Side-chain replacements in a minibinder against MarR

The target was the DNA-binding transcriptional repressor MarR from the Bacteroidota/Chlorobiota group.

Target sequence: MFSMKTSENIISDYFSNLEFTLKSYKKHLSSIFDKSSILITPDQWQVLDIIVNHKDIKYSEIAVISGKDIASVNRIIDLLNQKGYVSRQTDPNNRRRVILGVSNDGVKIHKRAGELINIESKKLLDGFKEKRIIKAGKDV

Starting binder: QSLLYDLVLEALFDDHDEEGREASRAYLRAQGFSDDPIYGNGDPREYNEMYDQVAERFLAWAEREGIPLSADNVDEAARRFKEAEKAAQ

A model of the two together, with the target as the first chain:
Amino acid sequence: MFSMKTSENIISDYFSNLEFTLKSYKKHLSSIFDKSSILITPDQWQVLDIIVNHKDIKYSEIAVISGKDIASVNRIIDLLNQKGYVSRQTDPNNRRRVILGVSNDGVKIHKRAGELINIESKKLLDGFKEKRIIKAGKDV
Amino acid sequence: QSLLYDLVLEALFDDHDEEGREASRAYLRAQGFSDDPIYGNGDPREYNEMYDQVAERFLAWAEREGIPLSADNVDEAARRFKEAEKAAQ
Repeated sequence: MFSMKTSENIISDYFSNLEFTLKSYKKHLSSIFDKSSILITPDQWQVLDIIVNHKDIKYSEIAVISGKDIASVNRIIDLLNQKGYVSRQTDPNNRRRVILGVSNDGVKIHKRAGELINIESKKLLDGFKEKRIIKAGKDV
Repeated sequence: QSLLYDLVLEALFDDHDEEGREASRAYLRAQGFSDDPIYGNGDPREYNEMYDQVAERFLAWAEREGIPLSADNVDEAARRFKEAEKAAQ
């Protein structure tokens, strides 16, 4: 190949391929959620999962863990609240503090979606076993 | 029901890639959104109507363009929409 690739170009191509793969997997999960009448997106599930697993978590901490900007976290939490999965309660002693909780329906949808994610993740891992993870994930 | 509207909101307001990340922030700032880490965009209820207004403009634009929105094309359609809105400024 006559095209010269610098280390910067190789690194950029690597990250672009990872982003494409993740987007494709999220689209696959969205299709499965839709077919199973799970009416949250994989990104919404990610935020819900963080709230489920971290007591008294702040919006900024959710943004760090999820890798989403704070505006996206805010929008997703509001949508989860509108769907009845996440509760918001203003701290009576500090109106700038929001206390997040998960409703019973939120716990149920989190579990249902998580089970589907586990099934799909196992299929992906089994595919790597057949192709050997070293070959499929070389230097990644 | 379906997840299409949720995917529309994600395509319009979430980061897509490194090059699109700053463009998305600039677009959100022009719509009145902020980077403030505590609510980011002020009162969420106040911004919910803004999210819906942008989404409705996008849906109308896609219809005029003859684009049948789906999970497979919504990200590219949103990118095209944002460019079209930028050009009209």

All structures and binding outcomes described here were computed rather than measured.

1. Replacing binder E with L at position 10 and D with R at position 17 was predicted to make binding far weaker than in the starting design, which remained the current lead. In helix 1, E10 had packed against and hydrogen-bonded to target T41, a bond leucine's side chain cannot make. Loop residue D17 had only grazed target E19. The mutant could not be placed reliably, so its contacts were unknown.

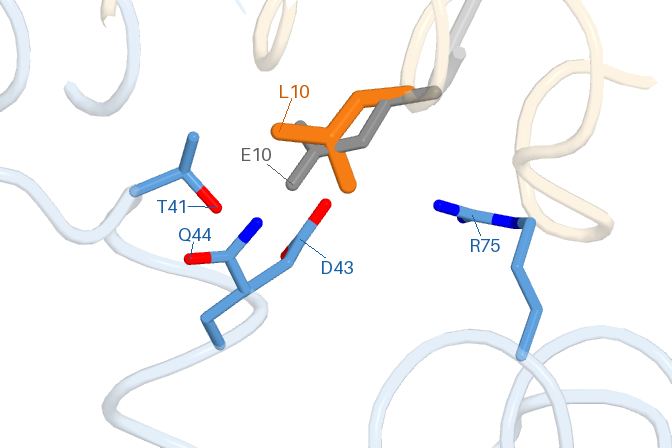
E to L at position 10, overlaid on the earlier pose near target T41 and D43, with the old side chain gray, the new one orange and target residues blue. These views use one predicted model apiece and draw its polar contacts as dashes; the discussion ignores those that don't recur across predictions.

2. The mutant with L to Q at position 3, L to F at position 7 and G to M at position 42 probably bound much worse. L3, in helix 1, had rested against target D34, L39 and I40, while the other two residues made only marginal contact. No dependable complex emerged, but polar glutamine may have suited that largely nonpolar patch poorly.

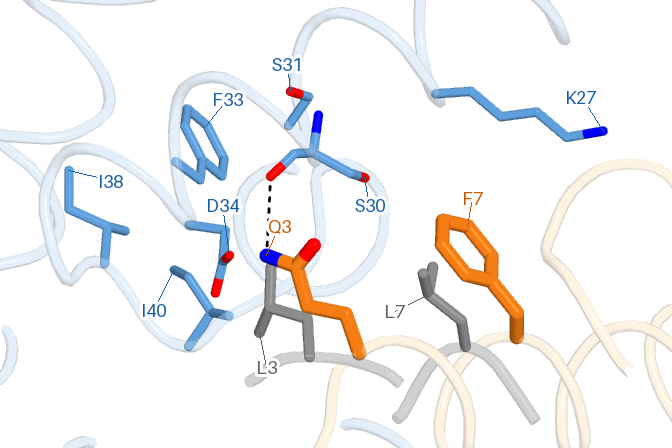
L to Q at position 3 and L to F at position 7, near target S30, D34 and I40.

3. D to Y at position 6 with Y to W at position 51 brought a probable large impairment. In helix 1, D6 had formed a hydrogen bond with target Q44 and a salt bridge with target K83; in helix 4, Y51 had lain against target R75. Lost charge or added bulk could explain why no clear binding mode was found.

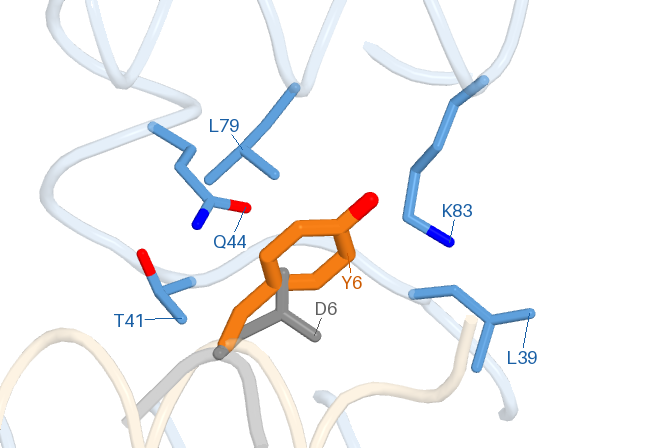
D to Y at position 6, beside target Q44 and K83.

4. E to Q at position 10, D to N at position 17 and Y to E at position 51 made a heavy loser in predicted binding. The new contacts were unresolved. Glutamine could in principle still hydrogen-bond to target T41, but glutamate at position 51 removed the ring that had met target R75, a plausible cost.

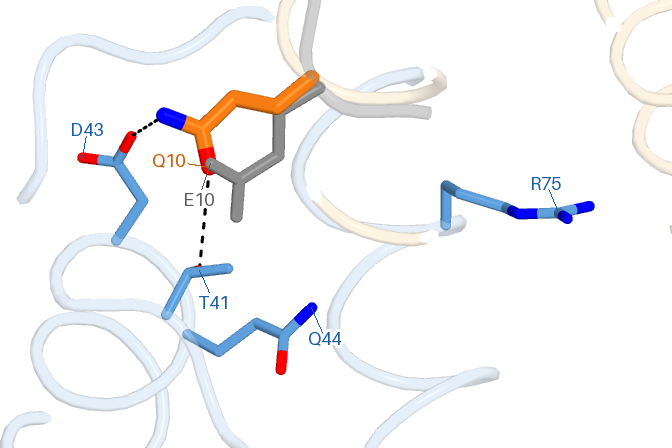
E to Q at position 10, with target T41, D43 and Q44.

5. The mutant carrying D to E at position 6, L to I at position 7 and E to D at position 18 was predicted to perform far worse than the current lead. All three replacements were conservative, yet its placement became uncertain. Only D6 had made substantial contacts, suggesting that side-chain length mattered beside target Q44 and K83.

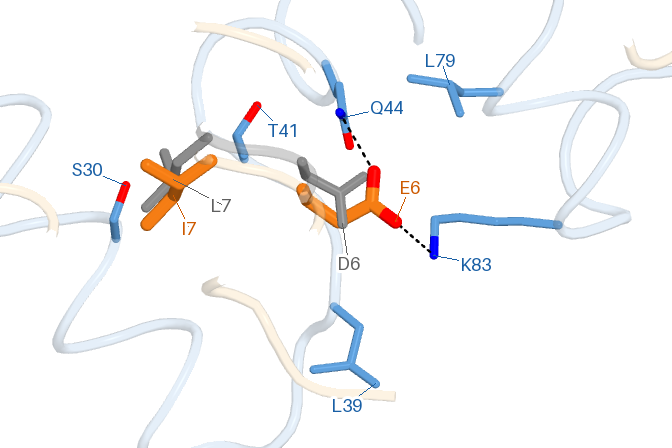
D to E at position 6 and L to I at position 7, near target T41, Q44 and K83.

6. Introducing L to R at position 3 and D to Q at position 6 greatly loosened the binder's modelled grip. Arginine brought charge where leucine had met target L39 and I40, and neutral glutamine could not keep the salt bridge to target K83. Either could have accounted for the lack of a reliable complex.

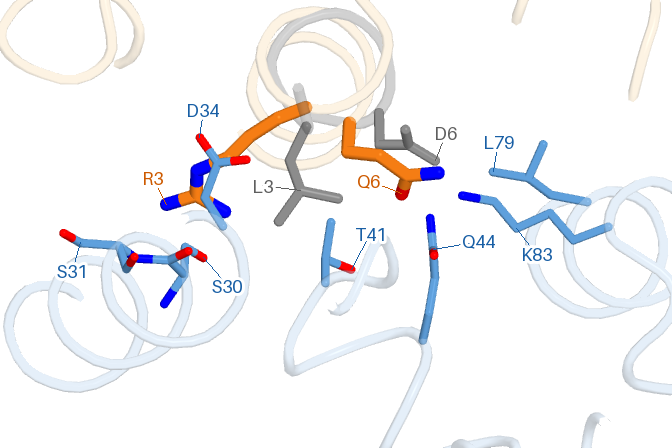
L to R at position 3 and D to Q at position 6, overlaid on the earlier pose near target D34 and K83.

7. L to M at position 3 and A to E at position 71 were predicted to render the binder much less potent, with no settled orientation. Methionine is hydrophobic, so leucine's branched shape may have mattered against target L39 and I40. However, loop residue A71, which had brushed target K27, changed too and could have been responsible.

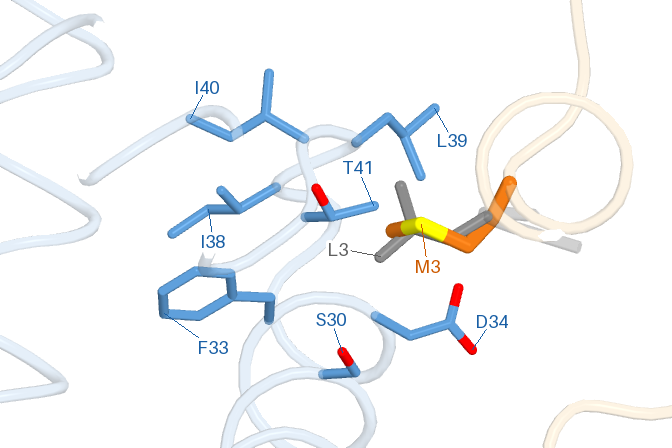
L to M at position 3, among target D34, L39 and I40.

8. With L to F at position 9, D to V at position 17 and D to E at position 36, the mutant probably bound far worse. L9, in helix 1, had lightly touched target R75, D17 was peripheral, and D36 had no lasting contact. These sparse contacts did not explain the loss, and no new ones could be assigned.

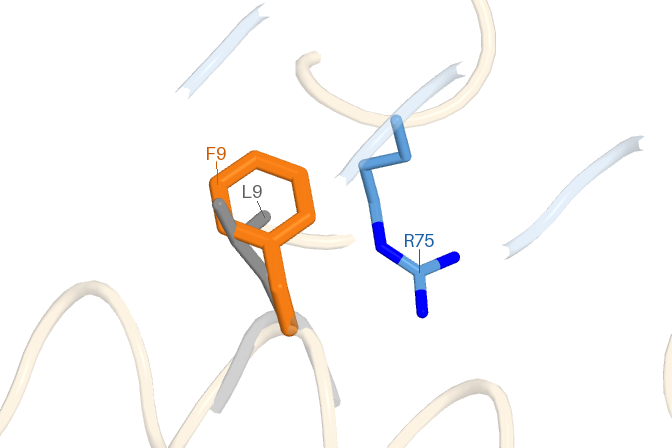
L to F at position 9, beside target R75.

9. D to P at position 6 with A to S at position 71 amounted to a probable severe impairment. Proline cannot reproduce aspartate's bonds to target Q44 and K83, and it may also have distorted helix 1. The modelled complex was too uncertain to confirm either effect.

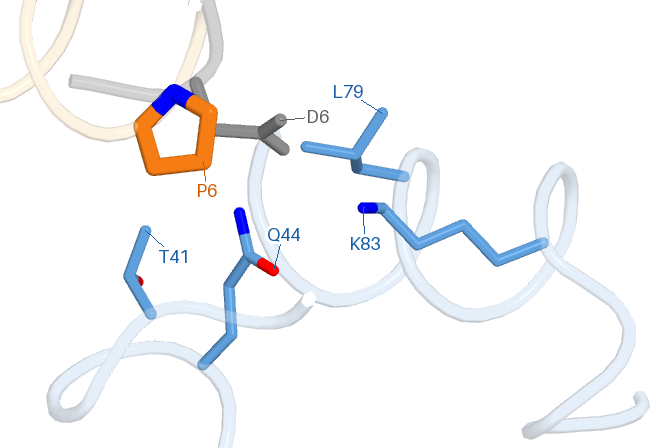
D to P at position 6, overlaid on the earlier pose near target Q44 and K83.

10. E to S at position 10, E to M at position 18 and P to K at position 44 lost by a wide margin in predicted binding, leaving no trustworthy structure. Serine may have been too short to reach target T41. In helix 4, P44 had skimmed target N74, D78 and R88, where lysine would face both charges.

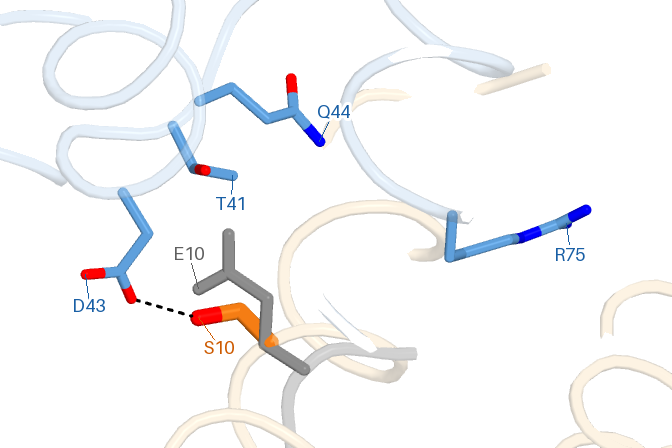
E to S at position 10, near target T41 and D43.

11. The mutant with L to Y at position 9, F to N at position 13 and N to M at position 41 was computed to fall far short of the current lead. In helix 1, F13 had packed against target R75, and aromatic rings suit arginine's flat, charged end. Asparagine presumably offered less surface, although its contacts could not be established.

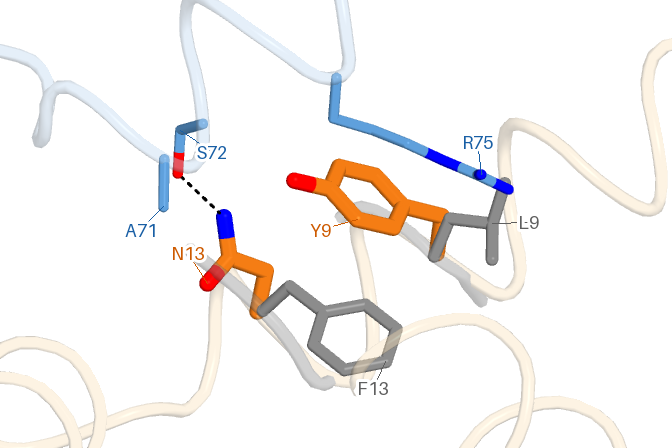
L to Y at position 9 and F to N at position 13, with target S72 and R75.

12. Grafting E to K at position 10, E to D at position 18 and P to G at position 37 onto the current lead sharply weakened its predicted hold. E10 had sat near the like-charged target D43, so lysine might have relieved a repulsion. Yet no convincing complex formed, perhaps because glutamate's fit against target T41 mattered more.

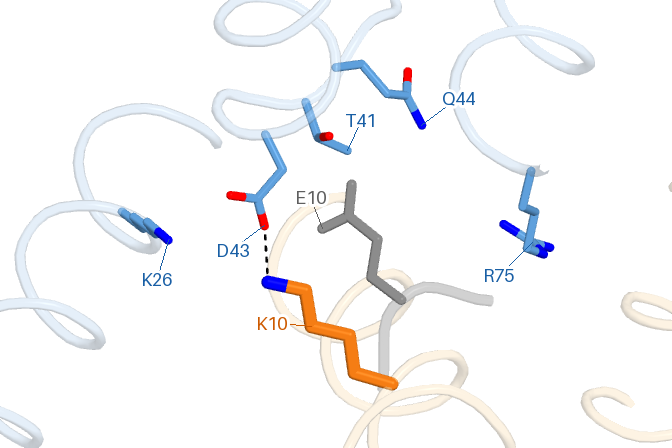
E to K at position 10, near target K26, T41 and D43.

13. D to S at position 14 and H to M at position 16 were expected to make binding much less potent. In the loop after helix 1, D14 had hydrogen-bonded to target S72 and paired with target R75, whereas H16 scarcely reached target K23. The new arrangement was undetermined, but losing the salt bridge was a likely contributor.

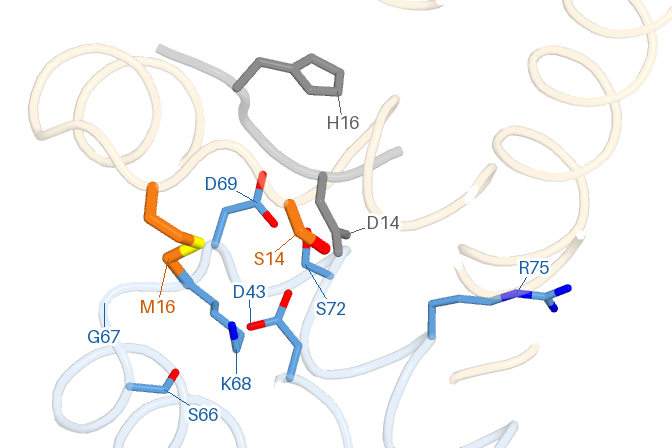
D to S at position 14 and H to M at position 16, near target D69, S72 and R75.

14. The mutant combining L to F at position 3, L to M at position 9 and P to E at position 37 probably bound far worse, and its position on MarR was unclear. Of the three original residues, only L3 had packed firmly. A rigid ring may have fitted target L39 and I40 less well than leucine.

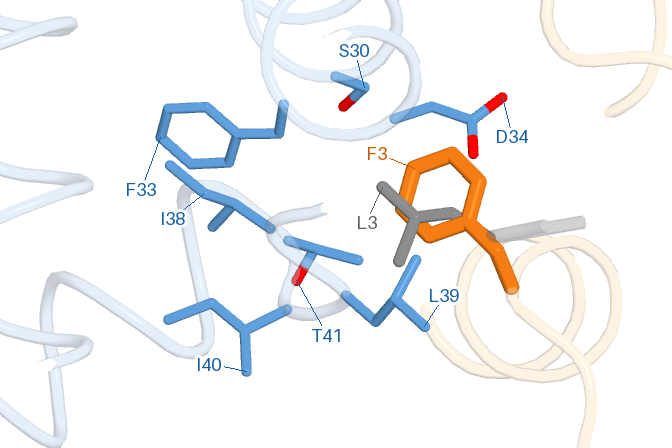
L to F at position 3, among target F33, L39 and I40.

15. E to R at position 10 with A to F at position 71 gave a probable major impairment and no credible binding geometry. As with lysine, possible attraction to target D43 brought no visible reward. Disturbed contact with target T41, or added bulk in the binder's loop, may have outweighed it.

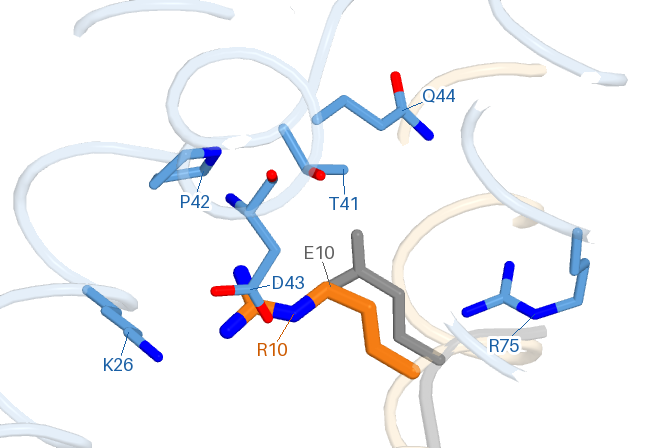
E to R at position 10, overlaid on the earlier pose near target T41 and D43.

16. S to K at position 2 with D to E at position 6 was a decisive loser in the binding prediction. S2 had made only glancing contact with target D34 and L39. Although the new interface was undefined, this second loss with glutamate suggested that charge alone was insufficient opposite target K83.

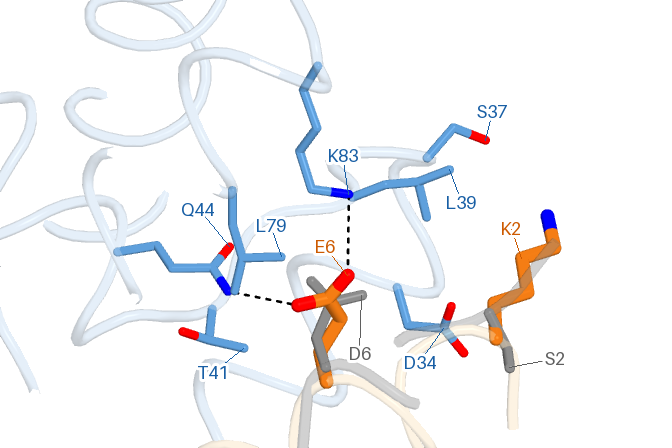
S to K at position 2 and D to E at position 6, near target D34, Q44 and K83.

17. The mutant with D to Y at position 6, D to H at position 14 and P to Y at position 37 performed far below the current lead in the predictions. It lacked the acids that had paired with target K83 and R75, which may explain why it found no well-defined site.

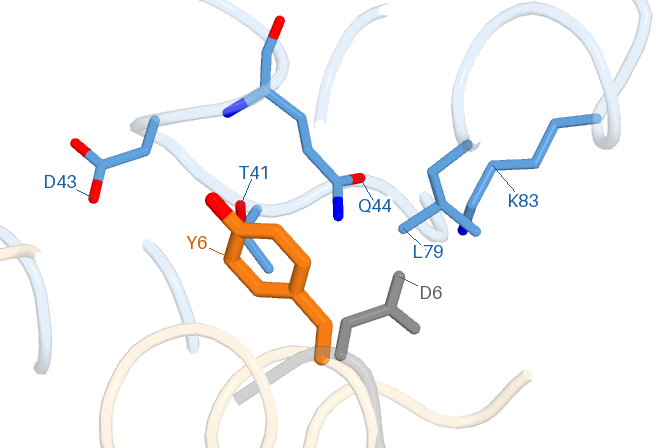
D to Y at position 6, overlaid on the earlier pose near target Q44 and K83.

18. Adding P to A at position 37, Y to R at position 47 and K to L at position 82 greatly tightened the predicted grip, and this mutant replaced the starting design as the current lead. In helix 4, Y47 had made no persistent contact, whereas R47 formed a salt bridge with target D78 despite the nearby positive charge of target R88. Binder N48 moved its hydrogen bond from target D78 to Q82, binder L7 packed against target T41, and the backbone of binder G40 bonded to target N74. Neither A37 nor L82 steadily touched MarR, so arginine offered the most direct explanation, though its effect was not isolated.

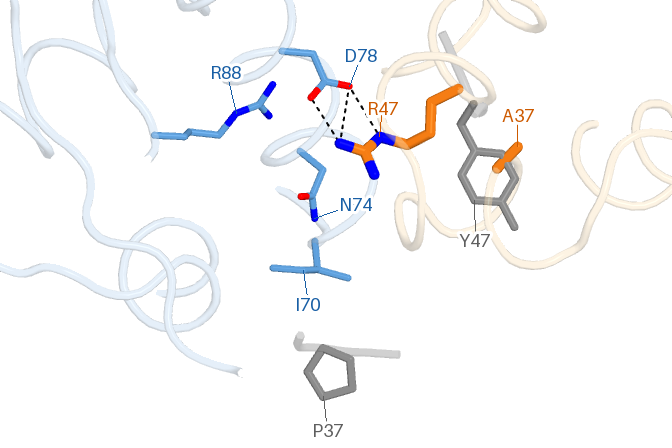
Y to R at position 47 and P to A at position 37, with target I70, N74, D78 and R88.

19. S to T at position 24 and N to Q at position 41 were predicted to render the binder more potent than the current lead, and both were kept. Neither site, in helix 2 and a loop respectively, held a target contact before or after, so the benefit was presumably indirect. Binder P44 now packed against target R88 and binder N48 against target Q82, while binder Y51 hydrogen-bonded to target D78. Binder Q1, L7 and D14 lost their packing against target L39, T41 and S72, respectively.

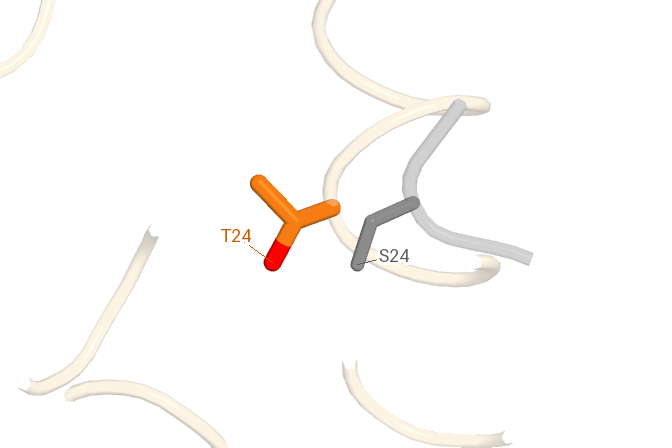
S to T at position 24, with no target residue close enough to draw.

The best design overall was mutant 19, carrying T24, A37, Q41, R47 and L82. It had a confidently modelled interface and was predicted to bind far better than the start.

Final binder: QSLLYDLVLEALFDDHDEEGREATRAYLRAQGFSDDAIYGQGDPRERNEMYDQVAERFLAWAEREGIPLSADNVDEAARRFLEAEKAAQ

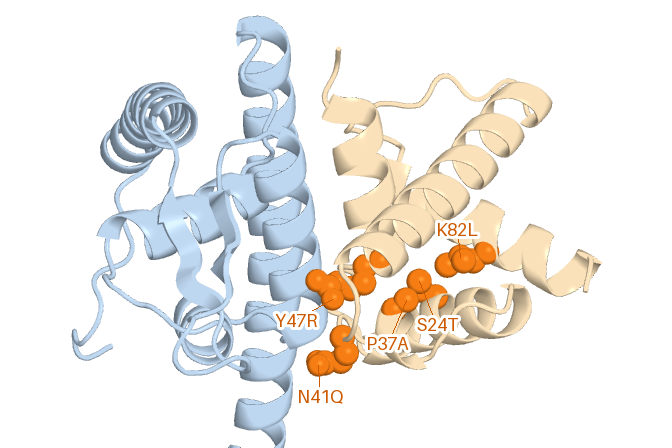
The final complex, with the target pale blue, the binder pale orange and side chains that differ from the start as orange spheres.

The predictions favored an interface carried by helix 1, its following loop and helix 4. In the first region, they favored leucine at position 3 against target L39 and I40, a short acid at position 6 for target Q44 and K83, and glutamate at position 10 against target T41. Binder L9 packed against target L79, while an aromatic ring at position 13 and aspartate at position 14 engaged target R75. In helix 4, they favored arginine at position 47 and tyrosine at position 51 around target D78, supported by proline at position 44 against target R88 and asparagine at position 48 against target Q82.

The predictions argued against removing the acids at positions 6, 10 and 14, reversing the charge at position 10, or assuming that similar side chains were interchangeable at positions 3 and 6. Because every mutant combined replacements, each single-position preference remained an inference.